The target is a transporter substrate-binding domain-containing protein from Shewanella.

Target sequence: MFGNNRWILTLCCLVCVSLPTVDASEKMTVITYQEEPFAHQVKGVKQGMVIELIEKLFNQAGIDYEVIFYPLKRGMAMAKSHQNTCVLPIERSQQRESQYRWLGPVLLSRYGFYSKKALTTPLITLDDAKSYRIGSFLGSGVGEYLANYGYQVELANNDSLNLRKLARGRIELWAADVVTAKSIMNKEGINVGEPELVFFTSIRAMACHLSMDEARHKALSEALLVLYQSGYMTELNTKYGLK

Starting minibinder sequence: MSEQLKRRPKGMTDAEAEEFFLKLARYLSKELKGKPKEEKDRIKGQVYNAISRWGVDDDAVVEDVIRLLDSQ

Predicted starting complex, target first:
Amino acid sequence: MFGNNRWILTLCCLVCVSLPTVDASEKMTVITYQEEPFAHQVKGVKQGMVIELIEKLFNQAGIDYEVIFYPLKRGMAMAKSHQNTCVLPIERSQQRESQYRWLGPVLLSRYGFYSKKALTTPLITLDDAKSYRIGSFLGSGVGEYLANYGYQVELANNDSLNLRKLARGRIELWAADVVTAKSIMNKEGINVGEPELVFFTSIRAMACHLSMDEARHKALSEALLVLYQSGYMTELNTKYGLK
Amino acid sequence: MSEQLKRRPKGMTDAEAEEFFLKLARYLSKELKGKPKEEKDRIKGQVYNAISRWGVDDDAVVEDVIRLLDSQ
Repeated sequence: MFGNNRWILTLCCLVCVSLPTVDASEKMTVITYQEEPFAHQVKGVKQGMVIELIEKLFNQAGIDYEVIFYPLKRGMAMAKSHQNTCVLPIERSQQRESQYRWLGPVLLSRYGFYSKKALTTPLITLDDAKSYRIGSFLGSGVGEYLANYGYQVELANNDSLNLRKLARGRIELWAADVVTAKSIMNKEGINVGEPELVFFTSIRAMACHLSMDEARHKALSEALLVLYQSGYMTELNTKYGLK
Repeated sequence: MSEQLKRRPKGMTDAEAEEFFLKLARYLSKELKGKPKEEKDRIKGQVYNAISRWGVDDDAVVEDVIRLLDSQ
């Protein structure tokens, strides 16, 4: 009598333990640049509107970060080339739209033309400025806009230099943010008065590396929306004299 | 010289300009659905440049416009 019942126990090895990848040091680099009263560093102390916003935004989003100061153009280049890197406040424009992953706005700026003395023919429209030599800040979106539309633009590494050039007649108009221009004029002790024309709203945002993951982008975007809806952004603007 | 983006119509108030961009953003948020990324980026960029050229500076309005344009 032949009974050969062998049960082969097929051990189905539940093999794919997909261990979650833990990135214990995944910290975002957040670059800003010297532009009073928005951001500045005095004796190692980081201060300004943008510094307060970064802290509030990233804490609200639950994202670890580090703030680093670089010159504007260098900060922009680093955010294009380095993962986990953002820079703010950066003017969002048609020329820049595809170059970064964007979050914002974080700040709206008004740009005006300043002259050494009242112009004999007043500026009424932006087109009226085409005959003038214009100084602007290197890496600014407004300077980039003006140059692309055939204005006579001379770029300087800082706006204090533009103010000094204006005062000496080396440029005829200075295209500057009206809040920053007031701060620079006070600091330099050079007052060129009110702008001849306010001609441009600069939409400033946070520009992040294109590889920014969807989860972090969503967390920061939702956090920013909360800051707008809670009235925090209005309070911050009032504190710094933007409104 | 390349043609610049059109300036704000003469006599248009801030409130009228704000309403224009909100209506435009609501329209575009539907029209851009399913379009190639390059077309979306080009059209969004034109809207941002127009906001800048028209001098619209209400933070909440601009945030609403951007959120609508980025939603597709």

All structures and binding effects described here are computed predictions, and none has been measured.

## Round 1: Q4→M and R42→L

In the starting binder, our first parent sequence, loop residue Q4 rests against the target's Y149, while R42 in helix 2 only grazes the target's Q94. With Q4→M and R42→L, the variant underperforms badly in silico.

No reliable binding pose emerges, so there are no new contacts to inspect. Both mutations make polar positions hydrophobic, which may be costly where little can be buried.

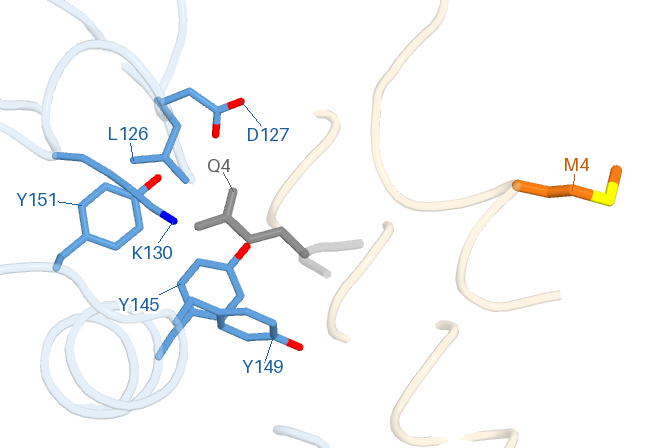
Q4→M overlaid on the parent pose, with the old side chain in gray, the new one in orange and target residues, including Y145 and Y149, in blue. These views use one predicted model apiece and draw its polar contacts as dashes; the description keeps to bonds found in a majority of the models.

## Round 2: R7→E and R42→G

R7→E reverses the charge of a binder loop residue that forms a salt bridge with the target's D127, and R42→G removes the side chain near the target's Q94. This pair underperforms the parent sequence by a wide margin in silico.

The binder cannot be placed with confidence. Glutamate would probably repel D127, and glycine may loosen helix 2, so either could be responsible.

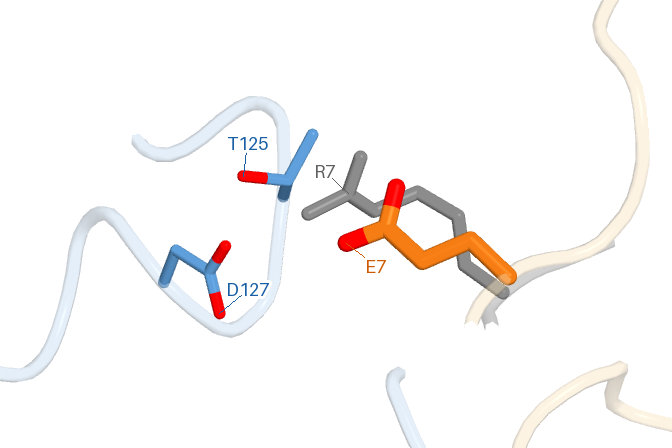
R7→E overlaid on the parent pose, beside target residues T125 and D127.

## Round 3: E3→R and V56→L

Two binder loop positions change with E3→R and V56→L. E3 brushes the target's Y149, and V56 makes a backbone hydrogen bond to the target's T201. In silico, the result underperforms severely and has no dependable pose.

Leucine could make the same backbone bond, and E3 has little contact to lose, so the contacts leave this drop unexplained.

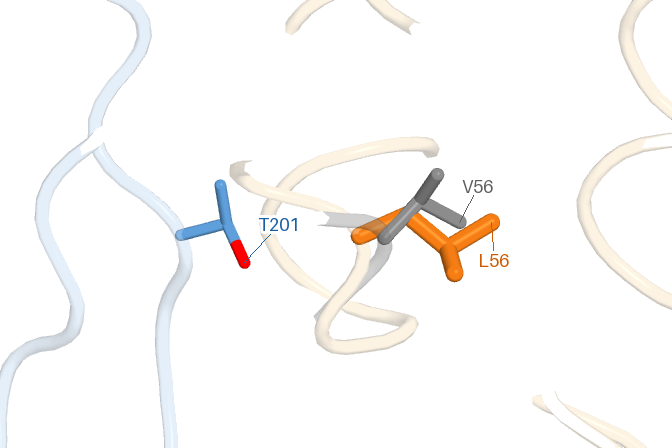
V56→L overlaid on the parent pose, next to the target's T201.

## Round 4: E3→W and D41→E

E3→W puts a large ring at the position skimming the target's Y149. D41→E lengthens an acid in helix 2 that already lies against the target's negatively charged E97. The variant strongly underperforms in silico.

Its placement is uncertain. The longer acid may aggravate the repulsion, or the tryptophan may be hard to accommodate.

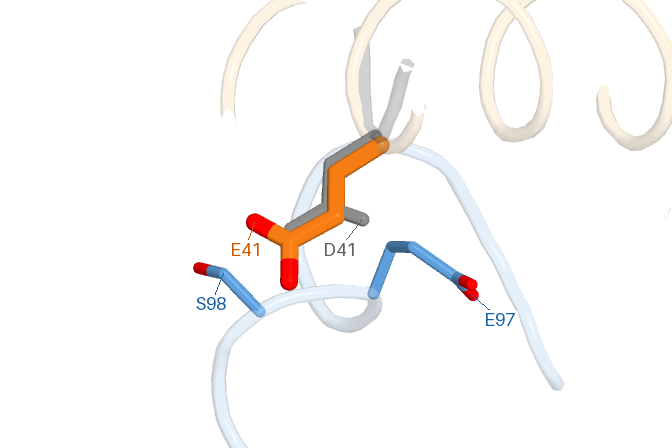
D41→E with target residues E97 and S98.

## Round 5: S52→Q and D70→N

The binder's S52, in helix 2, sits against the target's F200 and hydrogen bonds to the backbone of T201 on the same strand. D70, in helix 3, pairs with the target's R92, though it is also near E97. Together, S52→Q and D70→N underperform heavily in silico.

No convincing complex is predicted. Glutamine may be too long for serine's close fit against the strand, and neutral asparagine cannot keep the salt bridge.

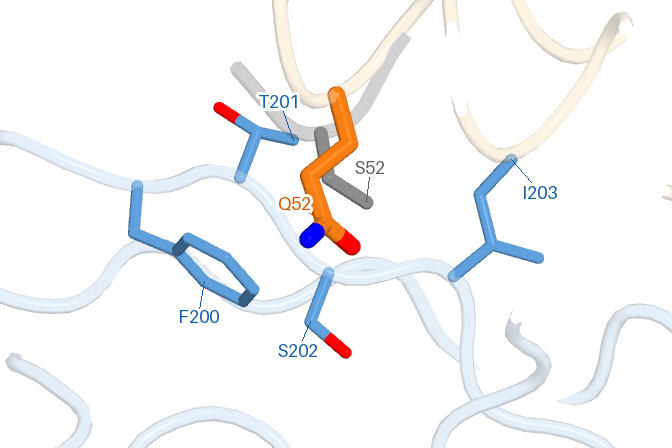
S52→Q beside target residues F200, T201, S202 and I203.

## Round 6: R53→N and I66→E

R53→N shortens a helix 2 residue that touches the target's L126, forms a salt bridge with D127 and hydrogen bonds to Y145. I66→E adds a charge where helix 3 meets the target's P105. In silico, this variant underperforms by a long way, with no trustworthy pose.

Asparagine lacks arginine's reach and charge, while a proline ring offers a carboxylate little in exchange for lost water. Both effects plausibly contribute.

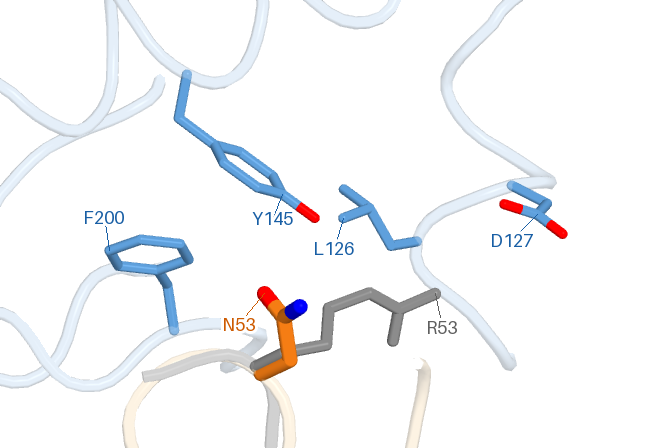
R53→N overlaid on the parent pose, among target residues L126, D127, Y145 and F200.

## Round 7: K44→Q and V62→A

K44, in the binder's helix 2, forms a salt bridge with the target's E97 close to the positive R92. V62, in helix 3, nestles against the target's L108 and I203. Combining K44→Q with V62→A gives a design that greatly underperforms in silico.

The pose is unresolved. Losing the salt bridge and shrinking a hydrophobic contact may outweigh any relief from repulsion by R92.

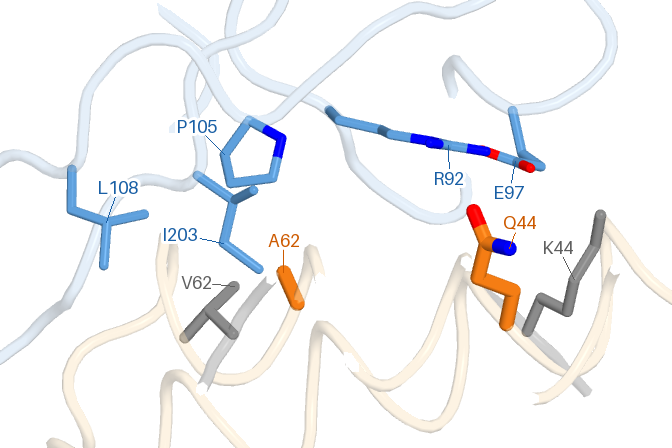
K44→Q and V62→A overlaid on the parent pose, near target residues R92, E97, L108 and I203.

## Round 8: D58→N and D59→L

D58→N neutralizes a binder loop residue that just reaches the target's L108. D59→L replaces a helix 3 acid that also touches L108, hydrogen bonds to the target's N237 and pairs with its K243. The variant outperforms the parent sequence by a large margin in silico, and both mutations are carried forward.

L59 lies against the target's P105, L107, L108 and Y228, while N58 stays peripheral. The binder's D57 takes over the salt bridge to K243, and its R7 gains contact with the target's T125. Leucine probably suits this hydrophobic patch better than aspartate, although its effect cannot be separated from that of N58.

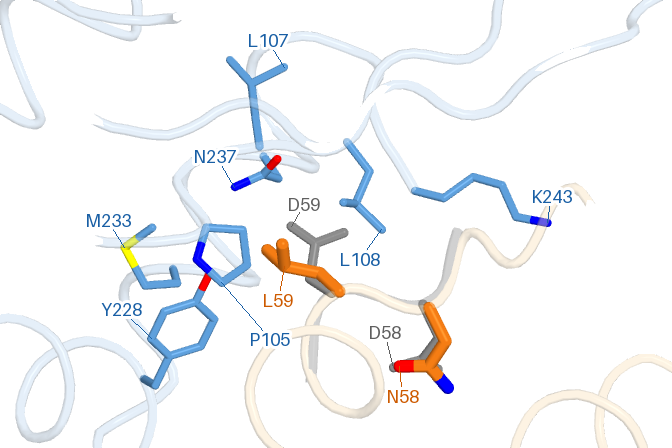
D59→L and D58→N with target residues including P105, L107, L108, Y228 and K243.

## Round 9: L5→F and G55→N

In the new parent sequence, loop residue L5 leans on the target's Y145, and G55, in another loop, lightly touches the target's T201. L5→F with G55→N underperforms sharply in silico.

The binder shifts, and neither new side chain holds a steady contact. Its R7 and D41 also lose touch with the target's T125 and S98, respectively. The larger residues may disturb how these loops sit, but the contacts do not show which one moves the binder.

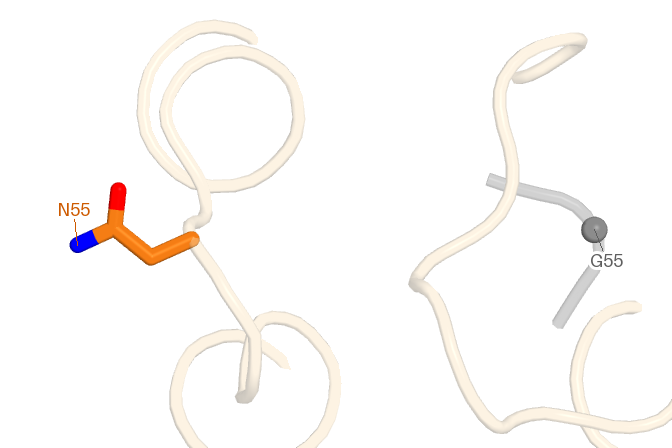
G55→N with the parent binder overlaid on the new pose and no target residue close enough to draw.

## Round 10: R42→L and Y48→D

R42→L, at the fringe of the target's Q94, returns alongside Y48→D. The binder's Y48, also in helix 2, lies across the target's R92 and E97. This combination underperforms dramatically in silico and yields no reliable pose.

Aspartate gives up the ring's packing surface and brings negative charge toward E97, a likely penalty. However, R42→L also appears in round 1 and may share the blame.

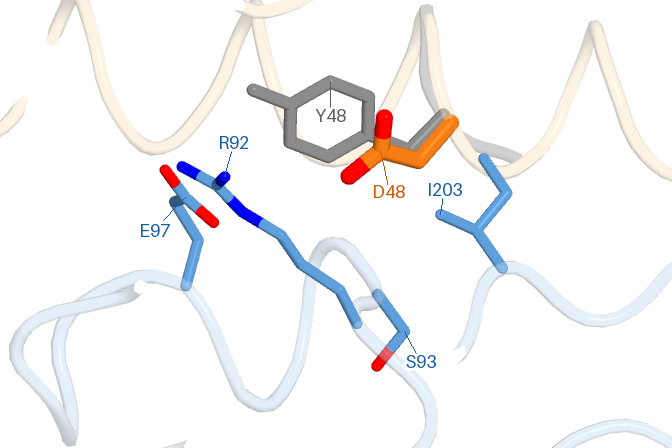
Y48→D overlaid on the parent pose, with target residues R92, S93, E97 and I203.

## Round 11: L5→W and G55→T

L5→W and G55→T revisit the binder loop positions beside the target's Y145 and T201. The variant roughly matches the parent sequence in silico and is not carried forward.

W5 has no stable contact, but T55 settles against the target's F199 and F200. That gain may offset losses elsewhere: the binder's R53 leaves the target's L126, and D57 loses its salt bridge to the target's R110. Position 5 loses its Y145 contact here too, so that loss alone is unlikely to explain round 9.

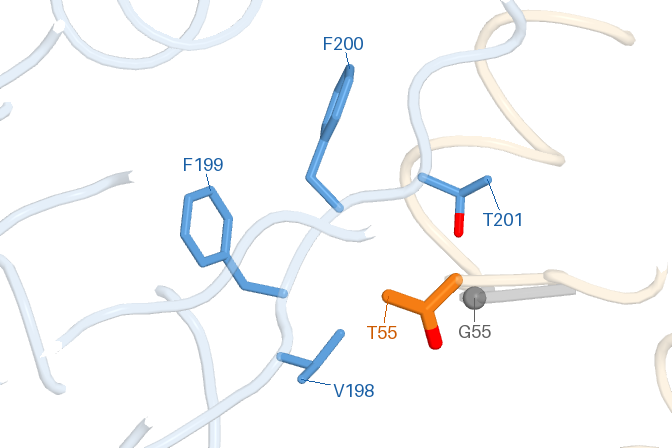
G55→T beside target residues V198, F199, F200 and T201.

## Round 12: L59→F and E63→D

In helix 3, L59→F enlarges the residue on the target's hydrophobic patch, and E63→D shortens one touching the target's P105 and Y228. In silico performance is about level, so the parent sequence stays.

F59 keeps leucine's partners and adds the target's V106, while D63 retains only P105. The binder's R53 trades the target's L126 for Y145 and Y149, and R7 leaves the target's T125. The patch seems to accept an aromatic ring, though gains and losses may be cancelling.

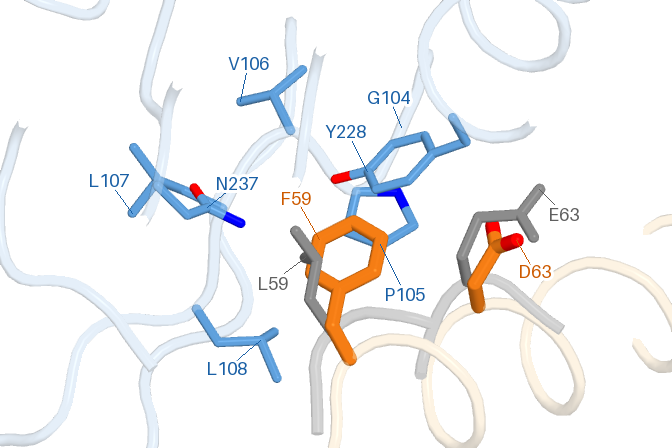
L59→F and E63→D with target residues including P105, V106, L107, L108 and Y228.

## Round 13: Y48→F and N49→D

Y48→F removes the hydroxyl from the helix 2 ring lying on the target's R92 and E97. Next door, N49→D puts a charge on a residue that hydrogen bonds to both the side chain and backbone of the target's Q94. The pair outperforms in silico and becomes the parent sequence.

F48 keeps both partners and adds the target's I203. D49 touches the target's S93 and Q94, retaining only the hydrogen bond to the backbone. The binder's R53 moves from the target's L126 to Y145, and R7 leaves the target's T125. A more hydrophobic ring may suit I203, and an acid may suit the neighborhood of R92, but neither mutation is tested alone.

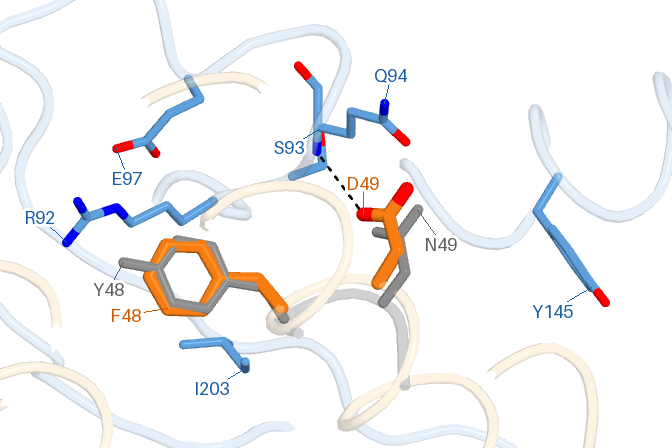
Y48→F and N49→D with target residues including R92, S93, Q94, E97 and I203.

## Round 14: S52→V and N58→D

S52→V replaces the binder serine that touches the target's F200 and hydrogen bonds to its T201 backbone. N58→D restores the loop acid near the target's L108. The design underperforms in silico.

V52 touches F200 and T201 without the hydrogen bonds, and D58 remains marginal. As in round 5, the strand appears to favor serine's small polar side chain, although the restored charge could also matter.

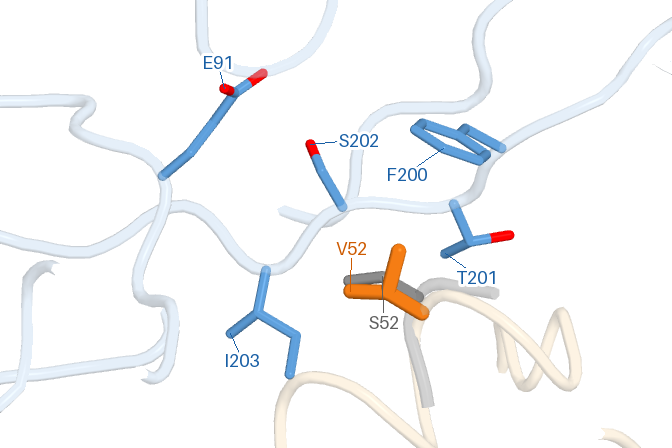
S52→V among target residues E91, F200, T201, S202 and I203.

## Round 15: D57→E and R67→E

The binder's loop residue D57 forms salt bridges with both R110 and K243 of the target, while R67 in helix 3 skims the target's L225. With D57→E and R67→E, the binder underperforms its parent sequence in silico.

E57 holds R110 but loses K243, and E67 still hardly reaches L225. The binder's V56 loses its backbone bond to the target's T201, although Q46 gains contact with the target's Q94. Aspartate's shorter reach probably fits better between the two positive partners, but the charge reversal at 67 may contribute.

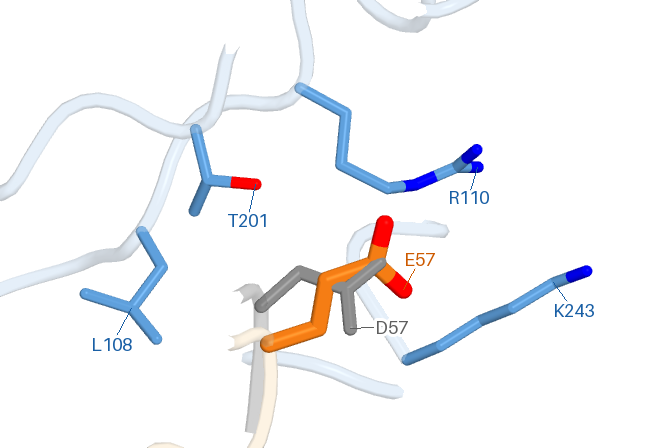
D57→E with target residues L108, R110, T201 and K243.

## Round 16: V56→D and Q72→D

V56→D charges the loop residue whose backbone bonds to the target's T201, and Q72→D alters the binder's C-terminal residue, which has no lasting target contact. In silico, the variant underperforms.

D56 loses the hydrogen bond and only brushes the target's L108 and T201, while D72 remains unengaged. The binder's R7, F48 and R53 also lose the target's D127, I203 and Y145, respectively. Such scattered losses suggest that a charge at 56 may unsettle the fit beyond its own loop.

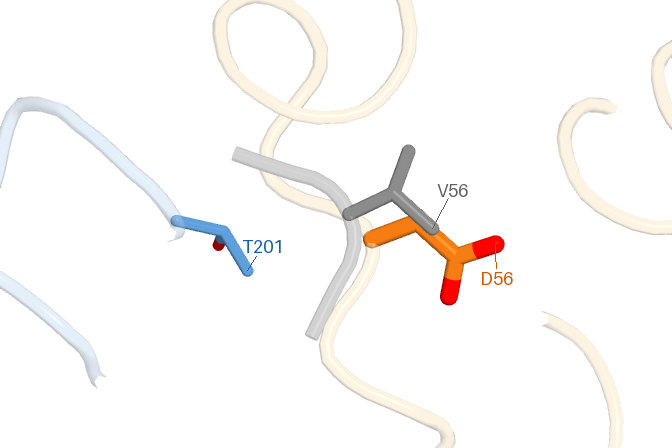
V56→D next to the target's T201.

## The best design and what the target favors

The round 13 design ranks highest, with predicted binding far better than that of the starting sequence. It carries Y48→F, N49→D, D58→N and D59→L.

Final sequence: MSEQLKRRPKGMTDAEAEEFFLKLARYLSKELKGKPKEEKDRIKGQVFDAISRWGVDNLAVVEDVIRLLDSQ

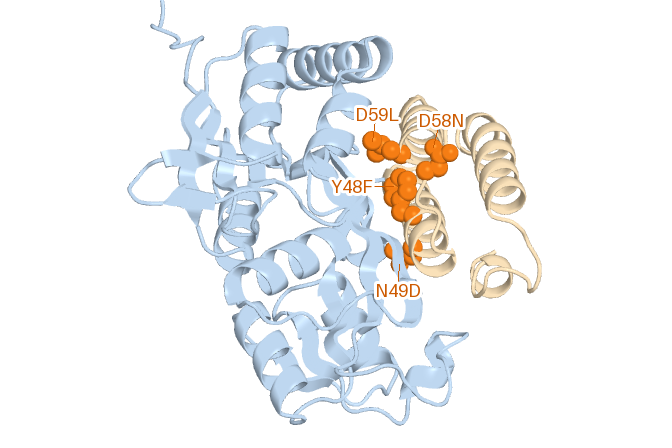
The final complex, with the target in pale blue, the binder in pale orange and side chains that differ from the start as orange spheres.

Because the mutations come in pairs, preferences at single positions are inferences. The predictions favor a hydrophobic face on binder helix 3, with leucine or phenylalanine at 59, supported by V62 and I66, covering the target's P105, L107, L108, I203 and Y228. On helix 2, they favor an aromatic ring at 48 against the target's R92 and E97, best as F48 paired with D49, and serine at 52 to hydrogen bond with the target's T201 backbone.

Around this core, the favored design matches charges: binder D57 with target R110 and K243, binder R7 with target D127, binder K44 with target E97, and binder D70 with target R92. It also keeps R53 against the target's Y145 and valine at 56.

The predictions argue against acids at binder positions 48, 56, 59 and 66, larger side chains at 52 and 57, a smaller one at 62, and removing the charges that form those salt bridges.